The target is a low molecular weight phosphatase family protein from Microbacterium sp.

Target sequence: MIEILTVCTGNICRSPLAAQLLRRALGDVGARVESAGTHARDHDAMAPDAVRLAERLGVGPDEIRMHRARRLDEGQLTRPDLILTMDRDQRRAVVEIAPTRVHATFTVREFARLARAVPREELQAAASAGDSPSGRVRAMARELALHRGLVPQPVDPDEDDVPDPYGREWHAYVACGAQLVPAIRVAAETVRGAVTV

Starting binder, a nanobody numbered sequentially along its chain: QVQLVETGGGSVQAGDSLTLSCAASERTVFTYFAGWYRQVPGKEREPVAALVDGGVLINYADSVEGRFTISRDNAKNTMYLRMSSLKPEDTAVYYCAATRDEYKLKNLEYWGQGTQVTVSS

In silico complex, binder last:
């Protein structure tokens, strides 16, 4: 079983939506996708404008309603094959808690940038070292992480972030969707490619 | 390369309606992020309306919400701005703009040359 963790700050906007979109995109390959927040209040529901955004993006009402925020802790960081944060501060926080997970931890936009830059056949070749779907995703993620020093950095480092829309107006949520959707699409395609040779 | 051409501008009276069109020279130009912007001489260009993911997400500036409608026609490769209940404050040069690259949302790839809208009292 492939396991993915998405991480943001409050776990009421970005990371639950990212998890919902990934579950829908990866339903055919059997993925467990969970989310957490570096400063979440346990059991909070999704924020109202995050609900609106999720609905517009086609997430089912039951999946939206079932979400309960979770505070990120070290126990959540050992099992995921891939950890996708919404911004660089959260990536730093994850790696500070669990330094051994640096090769499995990316911002979602960083992951997408690296995945576009590395030829698909190289990622599939790296994934072939894995004996299971989980092992193949881990091998693929490690290959992308090794490319961090080889792929040009973004001109503006903020390009690897999905800014927090919470407490802001609808336009911020629309911008969040504009940035998150294509990154999730690339992430899902890359994960699928790793396991479906 | 990619060209955006605005049409439909002109002079109208307050309360009138006007529809702007933006035709793109290639397919898929409006499938990710596209919008309308306006500029009054001496002021910075400001956003008016935006489509994301082909219209799945839509946003309007507060000053035009309820009066303007952004839309697109996939078959015609054209984006529209229907402007109703026009006010003299809507007088500006209107530009369409788009990008297919999520890393260029702050600096859009494609811009039209603009079309003048003038609203008289």
């Amino acid at each position: 079983m492939i396991e993915i963790l998405t991480v943001c700050t409050g776990n009421i906007c970005r990371s639950p939506l990212a998890a919902q979109l990934l579950r829908r995109a990866l339903g055919d390959v059997g993925a467990r996708v969970e989310s957490a927040g570096t400063h979440a209040r346990d059991h909070d529901a999704m924020a109202p404008d995050a609900v609106r955004l999720a609905e517009r993006l086609g997430v089912g009402p039951d999946e939206i309603r079932m979400h309960r925020a979770r505070r990120l802790d070290e126990g959540q960081l050992t099992r995921p094959d891939l950890i996708l944060t919404m911004d660089r501060d959260q990536r730093r926080a994850v790696v500070e808690i669990a330094p051994t997970r640096v090769h499995a931890t990316f911002t979602v936009r960083e992951f997408a940038r690296l995945a576009r830059a590395v030829p698909r056949e190289e990622l599939q070749a790296a994934a072939s070292a894995g004996d299971s779907p989980s092992g193949r995703v881990r091998a693929m993620a490690r290959e992308l992480a090794l490319h961090r020093g080889l792929v040009p950095q973004p001109v503006d480092p903020d390009e690897d972030d999905v800014p927090d829309p919470y407490g802001r107006e609808w336009h911020a949520y629309v911008a969040c969707g504009a940035q998150l959707v294509p990154a999730i699409r690339v992430a899902a395609e890359t994960v699928r490619g790793a396991v479906t040779v | 390369q990619v060209q955006l051409v605005e049409t439909g501008g002109g002079s109208v009276q307050a309360g009138d309606s006007l529809t702007l069109s933006c035709a793109a020279s290639e397919r898929t130009v409006f499938t990710y992020f596209a919008g309308w912007y306006r500029q009054v001489p001496g002021k910075e260009r400001e956003p008016v309306a935006a489509l994301v993911d082909g219209g799945v997400l839509i946003n309007y500036a507060d000053s035009v919400e309820g009066r303007f409608t952004i839309s697109r026609d996939n078959a015609k490769n054209t984006m529209y701005l229907r402007m109703s209940s026009l006010k003299p404050e809507d007088t500006a040069v209107y530009y369409c703009a788009a990008t297919r690259d999520e890393y260029k949302l702050k600096n859009l790839e494609y811009w039209g040359q603009g079309t003048q809208v003038t609203v008289s009292s």

Structures and outcomes alike are computed, not measured: a model judged each design's binding from its predicted interface.

## Trial 1

The starting nanobody is the first parent. In its CDR3 loop, Glu102 forms a salt bridge with the target's Arg116, packs against the target's Pro182 and makes a backbone hydrogen bond to Arg109. Beside it, the Tyr103 side chain hydrogen-bonds to the backbone of the target's Arg109 and packs on Arg109 and Glu159. What happens with tryptophan in place of Glu102 and asparagine in place of Tyr103?

Prediction: the double substitution scores far below the parent, which is kept. The model finds no placement it trusts, so there are no new contacts to read. Tryptophan trades a charge for aromatic bulk and asparagine is much smaller than tyrosine, but the trial cannot say which change matters.

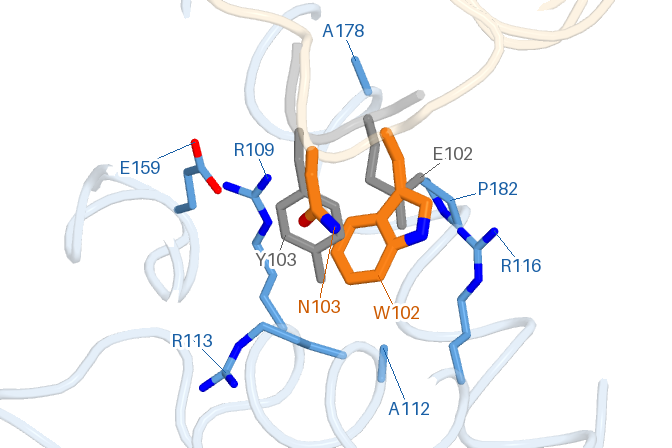
Tryptophan in place of Glu102 and asparagine in place of Tyr103, near the target's Arg109, Arg116, Glu159 and Pro182; the old side chains are gray, the new ones orange and the target's residues blue. Each close-up shows one of several predicted models, with close polar atoms joined by dashes; the text counts only contacts that most of the models share.

## Trial 2

Leu105, also in the binder's CDR3, makes only slight contact with the target's Ala178 and Gln179. Does asparagine in place of Leu105 matter?

Prediction: the substitution is damaging, with predicted binding greatly reduced, and the parent stays. No reliable pose emerges. Asparagine is polar where leucine is greasy, which may unsettle the loop, but such light contacts do not explain so large a drop.

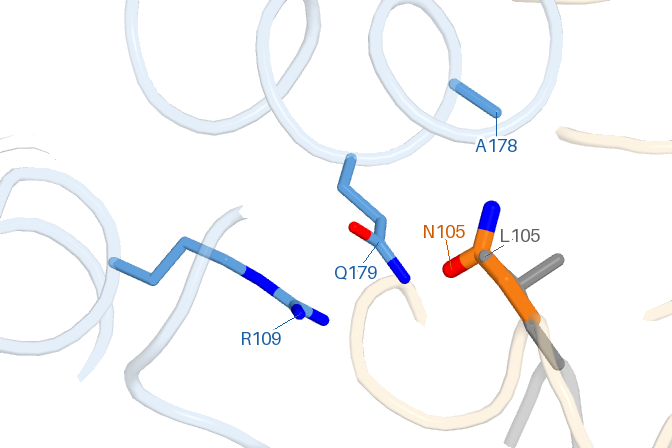
Asparagine in place of Leu105, with the target's Arg109, Ala178 and Gln179.

## Trial 3

Tyr32 in the binder's CDR1 uses its side chain to hydrogen-bond to the backbone of the target's Ala178, and packs on Ala178 and Pro182. Tyr103 still holds its place against the target's Arg109 and Glu159. What follows from tryptophan in place of Tyr32 together with asparagine in place of Tyr103?

Prediction: this is expected to be a much weaker binder than the parent, which remains. The complex is again left without a dependable pose. Tryptophan is larger than tyrosine and may not fit the same space, though the two changes are not separated.

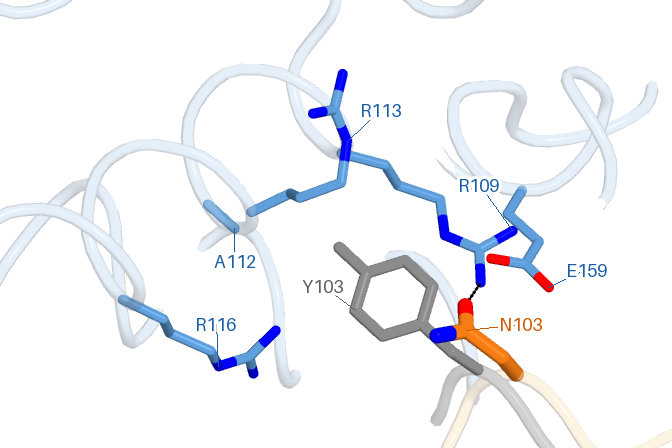
Asparagine in place of Tyr103, with the target's Arg109, Arg116 and Glu159.

## Trial 4

Leu57 in the binder's CDR2 packs on the target's Leu53, Arg56, Leu57, Val174 and Gly177. Consider valine in place of this Leu57, again with asparagine in place of Tyr103, whose contacts are with the target's Arg109 and Glu159. Does trimming both side chains help?

Prediction: the pair is advantageous. It scores above the parent and becomes the new parent. The binder shifts on the target: Val57 now only grazes Arg56, while Asn103 hydrogen-bonds to Arg109 and packs on Glu159. The binder's Phe33 gains packing on the target's Val174 and Ala178, and Val52 on Val181. Ile58 loses its backbone hydrogen bond to Trp170, Asn59 its packing on His171, and Asp62 its unfavorable closeness to Glu169. Smaller side chains may permit this new seating, but neither substitution can be credited alone.

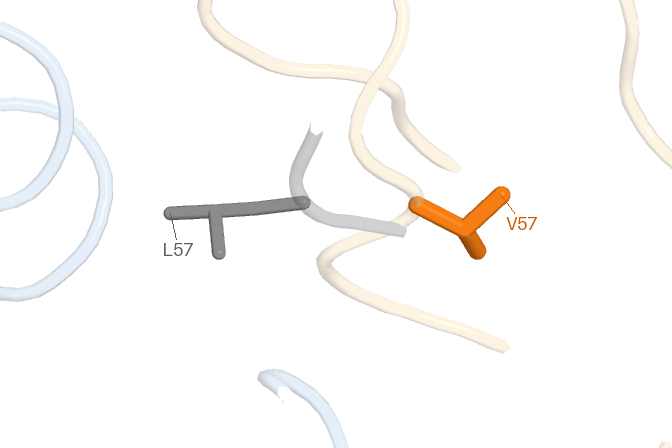
Valine in place of the binder's Leu57, with the old binder laid onto the new pose; no target residue is close enough to be drawn.

## Trial 5

In the new parent, the binder's Phe33 packs on the target's Val174 and Ala178, Val57 lightly meets Arg56, and Asn103 hydrogen-bonds to Arg109 and packs on Glu159. How does the design respond to tyrosine in place of Phe33, threonine in place of Val57 and isoleucine in place of Asn103?

Prediction: the triple substitution is harmful, scoring far below the parent, which is retained. The model cannot place the variant with confidence. One likely cost is at position 103, where isoleucine's side chain cannot hydrogen-bond to Arg109, but the three effects are not separated.

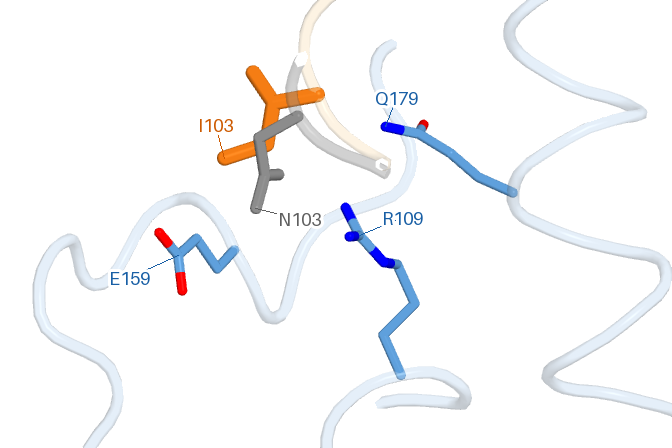
Isoleucine in place of Asn103, with the variant laid onto the earlier design's pose, near the target's Arg109, Glu159 and Gln179.

## Trial 6

The binder's Asp53, in CDR2, forms a salt bridge with the target's Arg185 and packs on Val181 and Arg185. In CDR1, Tyr32 hydrogen-bonds to the backbone of the target's Ala178 and packs on it, while Phe33 packs on Val174 and Ala178. What is the effect of histidine in place of Tyr32, tryptophan in place of Phe33 and glutamine in place of Asp53?

Prediction: predicted binding is sharply reduced, and the parent stands. No trustworthy arrangement is found. Glutamine is neutral, so the charge pairing with Arg185 cannot survive; that probably contributes, but the CDR1 changes may matter as much.

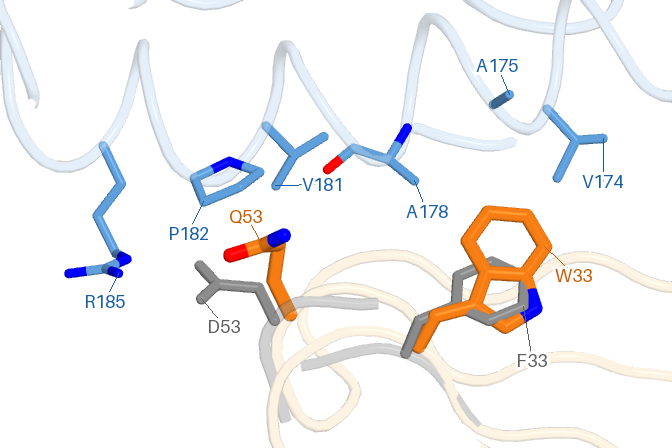
Glutamine in place of Asp53 and tryptophan in place of Phe33, with the variant laid onto the earlier design's pose, near the target's Val174, Ala178, Val181 and Arg185.

## Trial 7

Glu102 now forms salt bridges with the target's Arg109 and Arg116, plus a backbone hydrogen bond to Gln179. Asn103 keeps its hydrogen bond to Arg109 and its packing on Glu159. Can the parent accept proline in place of Glu102 and tyrosine in place of Asn103?

Prediction: the pair is damaging and scores far below the parent, so nothing is carried forward. The pose is not reliable. Proline has no charge to offer the two arginines and is unusually rigid, a plausible handicap, although the return of tyrosine is tested at the same time.

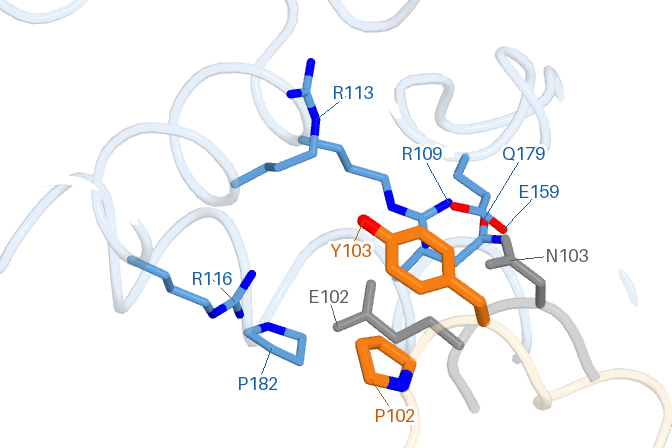
Tyrosine in place of Asn103 and proline in place of Glu102, with the target's Arg109, Arg116, Glu159 and Gln179.

## Trial 8

Val52 in the binder's CDR2 packs on the target's Ala178 and Val181. What does threonine in place of Val52, a side chain of similar size but more polar, do?

Prediction: this single substitution is expected to give a far stronger binder, and it becomes the new parent. Thr52 packs on the same two residues, Ala178 and Val181. The similar size fits that, but the unchanged contacts do not explain the large gain.

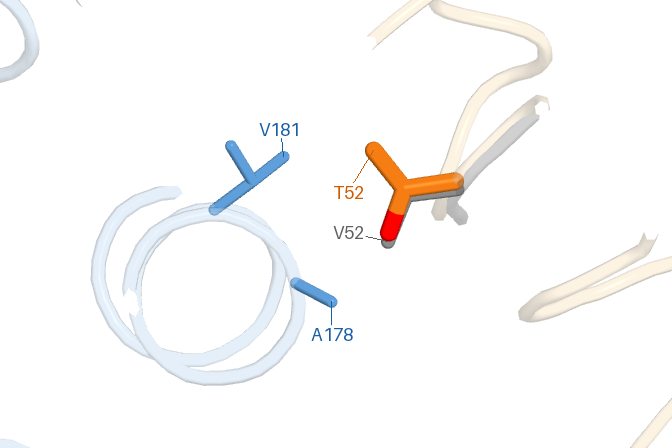
Threonine in place of Val52, with the target's Ala178 and Val181.

## Trial 9

Glu102 still pairs with the target's Arg109 and Arg116 and makes its backbone hydrogen bond to Gln179. Now tryptophan in place of Glu102 is tried alone. Is it tolerated?

Prediction: no; it scores far below the parent, which is unchanged. The model offers no confident placement. The swap gives up two charge pairings for a bulky aromatic ring, and this parent apparently does not accommodate the exchange.

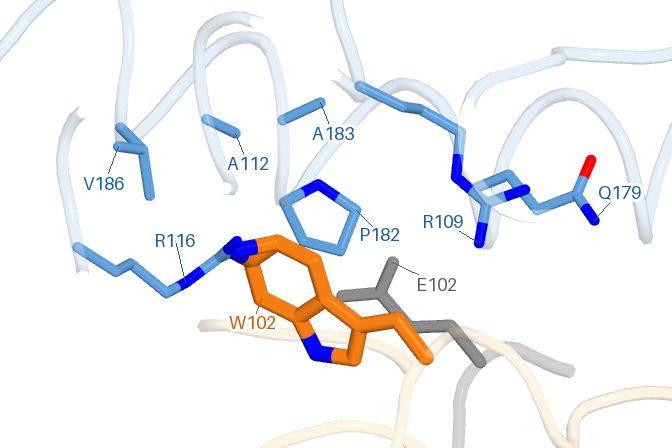
Tryptophan in place of Glu102, with the target's Arg109, Arg116, Pro182 and Val186.

## Trial 10

Three CDR positions change together: valine in place of Thr52, which packs on the target's Ala178 and Val181; aspartate in place of Gly55, which has no steady target contact; and tryptophan in place of Glu102, which pairs with Arg109 and Arg116. What is the combined effect?

Prediction: the trio is helpful, scoring above the parent, and is carried forward. Trp102 packs on the target's Ala112, Arg116, Pro182, Ala183 and Val186, with a backbone hydrogen bond to Arg109. Val52 keeps the contacts of Thr52, and Asp55 still touches nothing steadily. Asp53 gains packing on Val181, while Phe33 loses Val174. The broad, largely nonpolar contact of Trp102 probably offsets the lost charge pairs. Since tryptophan alone fails in the previous parent, at least one companion seems to matter, but which one is unresolved.

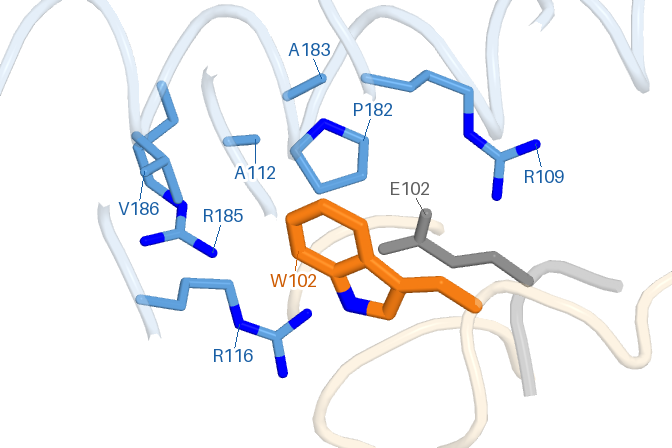
Tryptophan in place of Glu102, with the target's Ala112, Arg116, Pro182, Ala183 and Val186.

## Trial 11

Asn59 in the binder's CDR2 hydrogen-bonds to the target's Trp170 and packs on Val174. Is glutamine in place of Asn59, with the same amide group on a longer chain, an equivalent?

Prediction: it is not; the variant is expected to be a much weaker binder, and the parent remains. Gln59 still packs on Val174 but loses the hydrogen bond to Trp170. The extra length probably carries the amide away from its partner.

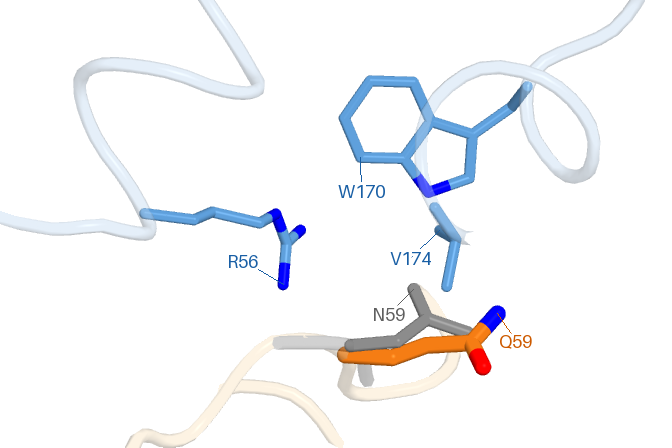
Glutamine in place of Asn59, with the target's Arg56, Trp170 and Val174.

## Trial 12

Val57 of the binder lies lightly against the target's Arg56 and Leu57. Would leucine in place of Val57, the residue found in the starting design, make fuller use of this spot?

Prediction: predicted binding falls steeply, and the parent is kept. No dependable pose results. Leucine is larger than valine and may crowd the present arrangement, though the light contacts of Val57 do not show this directly.

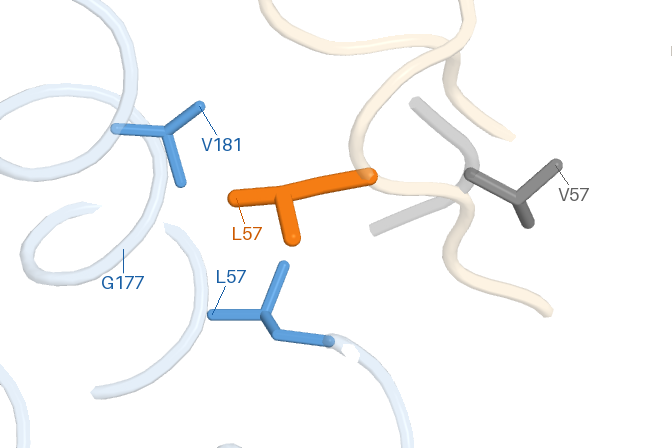
Leucine in place of Val57, with the variant laid onto the earlier design's pose, near the target's Leu57, Gly177 and Val181.

## Trial 13

Asn59 holds the target's Trp170 by a hydrogen bond and packs on Val174; Trp102 covers Ala112, Arg116, Pro182, Ala183 and Val186. What happens with alanine in place of Asn59 and tyrosine in place of Trp102?

Prediction: the pair is harmful, far below the parent, which stays. Ala59 retains the packing on Val174 but has no side chain able to hydrogen-bond to Trp170. Tyr102 reaches only Pro182, and Tyr32 loses its contacts with Ala178 and Pro182, while Val52 gains Pro182. The smaller ring at 102 likely covers less surface, but the two losses cannot be weighed separately.

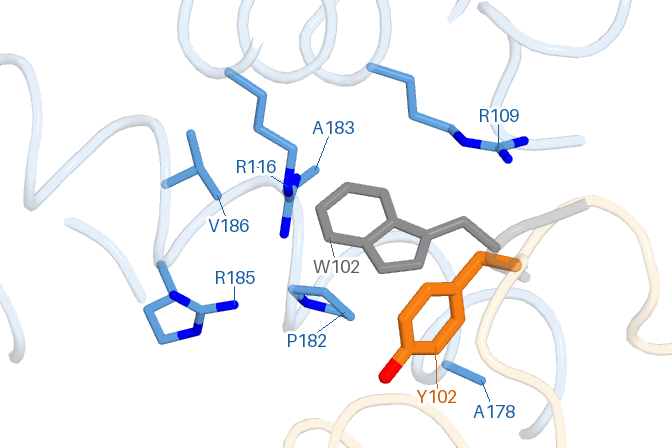
Tyrosine in place of Trp102, with the target's Arg116, Pro182, Ala183 and Val186.

## Trial 14

The binder's Asp53 forms a salt bridge with the target's Arg185 and packs on Val181, Pro182 and Arg185. Val57 is in light contact with Arg56 and Leu57, and Ile58 packs on Leu53, Leu57, Val174 and Gly177. What do arginine in place of Asp53, leucine in place of Val57 and threonine in place of Ile58 do together?

Prediction: the trio scores far below the parent, which does not change. The model again lacks a reliable pose. Arginine would bring like charge to Arg185, a probable penalty, but leucine at 57 is already damaging alone, so the other two changes remain unjudged.

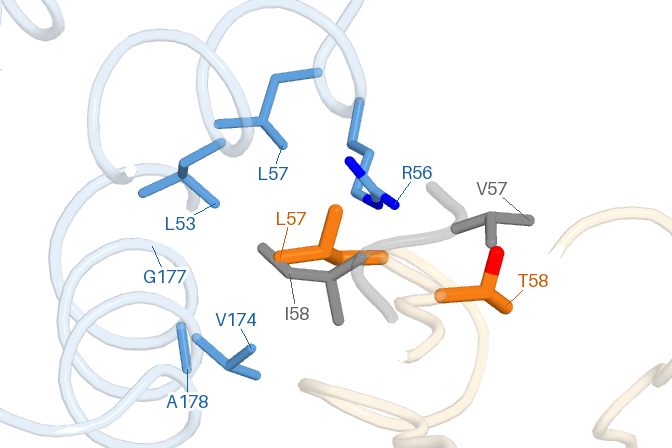
Threonine in place of Ile58 and leucine in place of Val57, with the target's Leu53, Leu57, Val174 and Gly177.

## Trial 15

Asn103 hydrogen-bonds to the target's Arg109 and Glu159 and packs on Glu159. How does tyrosine in place of Asn103, tried alone, compare?

Prediction: tyrosine is damaging here, with predicted binding far below the parent's, and asparagine is kept. Tyr103 packs on Arg109 and Glu159 but makes neither hydrogen bond, and nearby Leu105 loses its packing on Gln179. The gain in packing apparently does not repay the lost polar contacts.

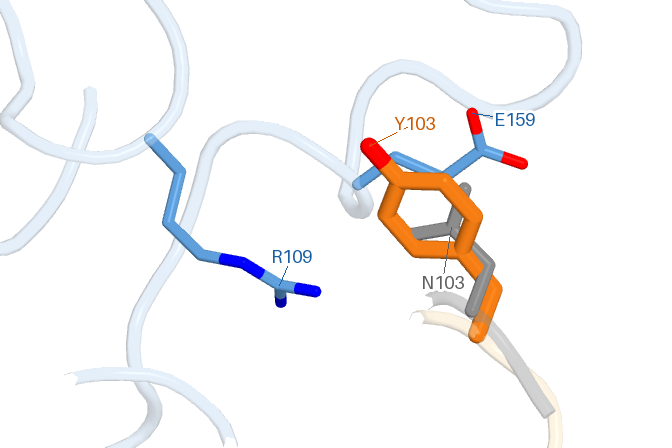
Tyrosine in place of Asn103, with the target's Arg109 and Glu159.

## Trial 16

Val52 packs on the target's Ala178 and Val181, and Ile58 on Leu53, Leu57, Val174 and Gly177. Is there room for leucine in place of Val52 and phenylalanine in place of Ile58?

Prediction: apparently not; the pair is expected to bind much more weakly, and the parent is retained. No pose can be trusted. Both new side chains are larger and may overfill a close-packed surface, but their effects are not separated.

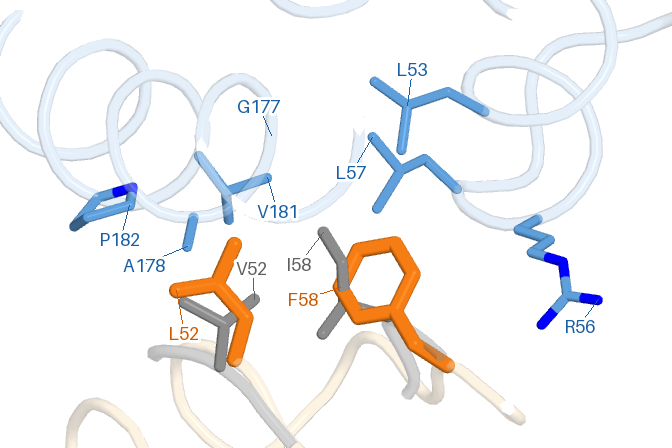
Phenylalanine in place of Ile58 and leucine in place of Val52, with the variant laid onto the earlier design's pose, near the target's Leu53, Leu57, Ala178 and Val181.

## The best design

The overall best is the design from Trial 10, which scores far above the starting nanobody. It differs from the start by Asp55, Val57, Trp102 and Asn103; position 52 is valine again.

Final binder sequence: QVQLVETGGGSVQAGDSLTLSCAASERTVFTYFAGWYRQVPGKEREPVAALVDGDVVINYADSVEGRFTISRDNAKNTMYLRMSSLKPEDTAVYYCAATRDWNKLKNLEYWGQGTQVTVSS

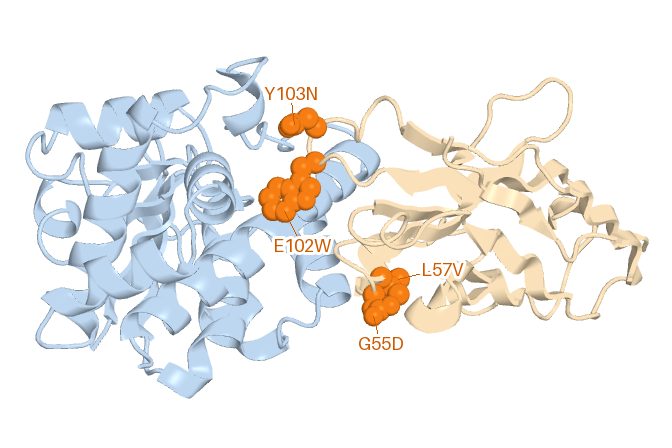
The whole final complex, with the target pale blue, the binder pale orange and the side chains that differ from the start shown as orange spheres.

## What this target wants from a binder

The predictions favor a binder whose CDR3 meets the target's Arg109, Glu159 and the nonpolar patch around Pro182, Ala183 and Val186. Trp102 suits that patch in the final design, but only in the right setting: tryptophan fails alone in an earlier parent, where Glu102 pairs with the arginines. Position 103 favors a small polar side chain: asparagine bonds to Arg109 and Glu159, and restoring tyrosine alone is damaging. Leu105 should stay nonpolar, since asparagine alone does badly there.

In CDR2, Asn59 is exacting; even glutamine loses the bond to Trp170. Position 57 favors valine over leucine in the final design. Position 52 wants a compact side chain: threonine greatly helps one parent, and valine serves in the final one. Ile58 fills a nonpolar site, and Asp53 answers the positive charge of Arg185. Replacements at 53 and 58 fail only in combinations, so their individual importance is likely rather than shown. The same caution applies to Tyr32 and Phe33 in CDR1, which both contact Ala178.

What to avoid, on these predictions, is added bulk in CDR2, lost hydrogen bonds at 59 and 103, and positive charge facing Arg185. A substitution should also be judged in its own setting, because the same residue can fail in one parent and succeed in another.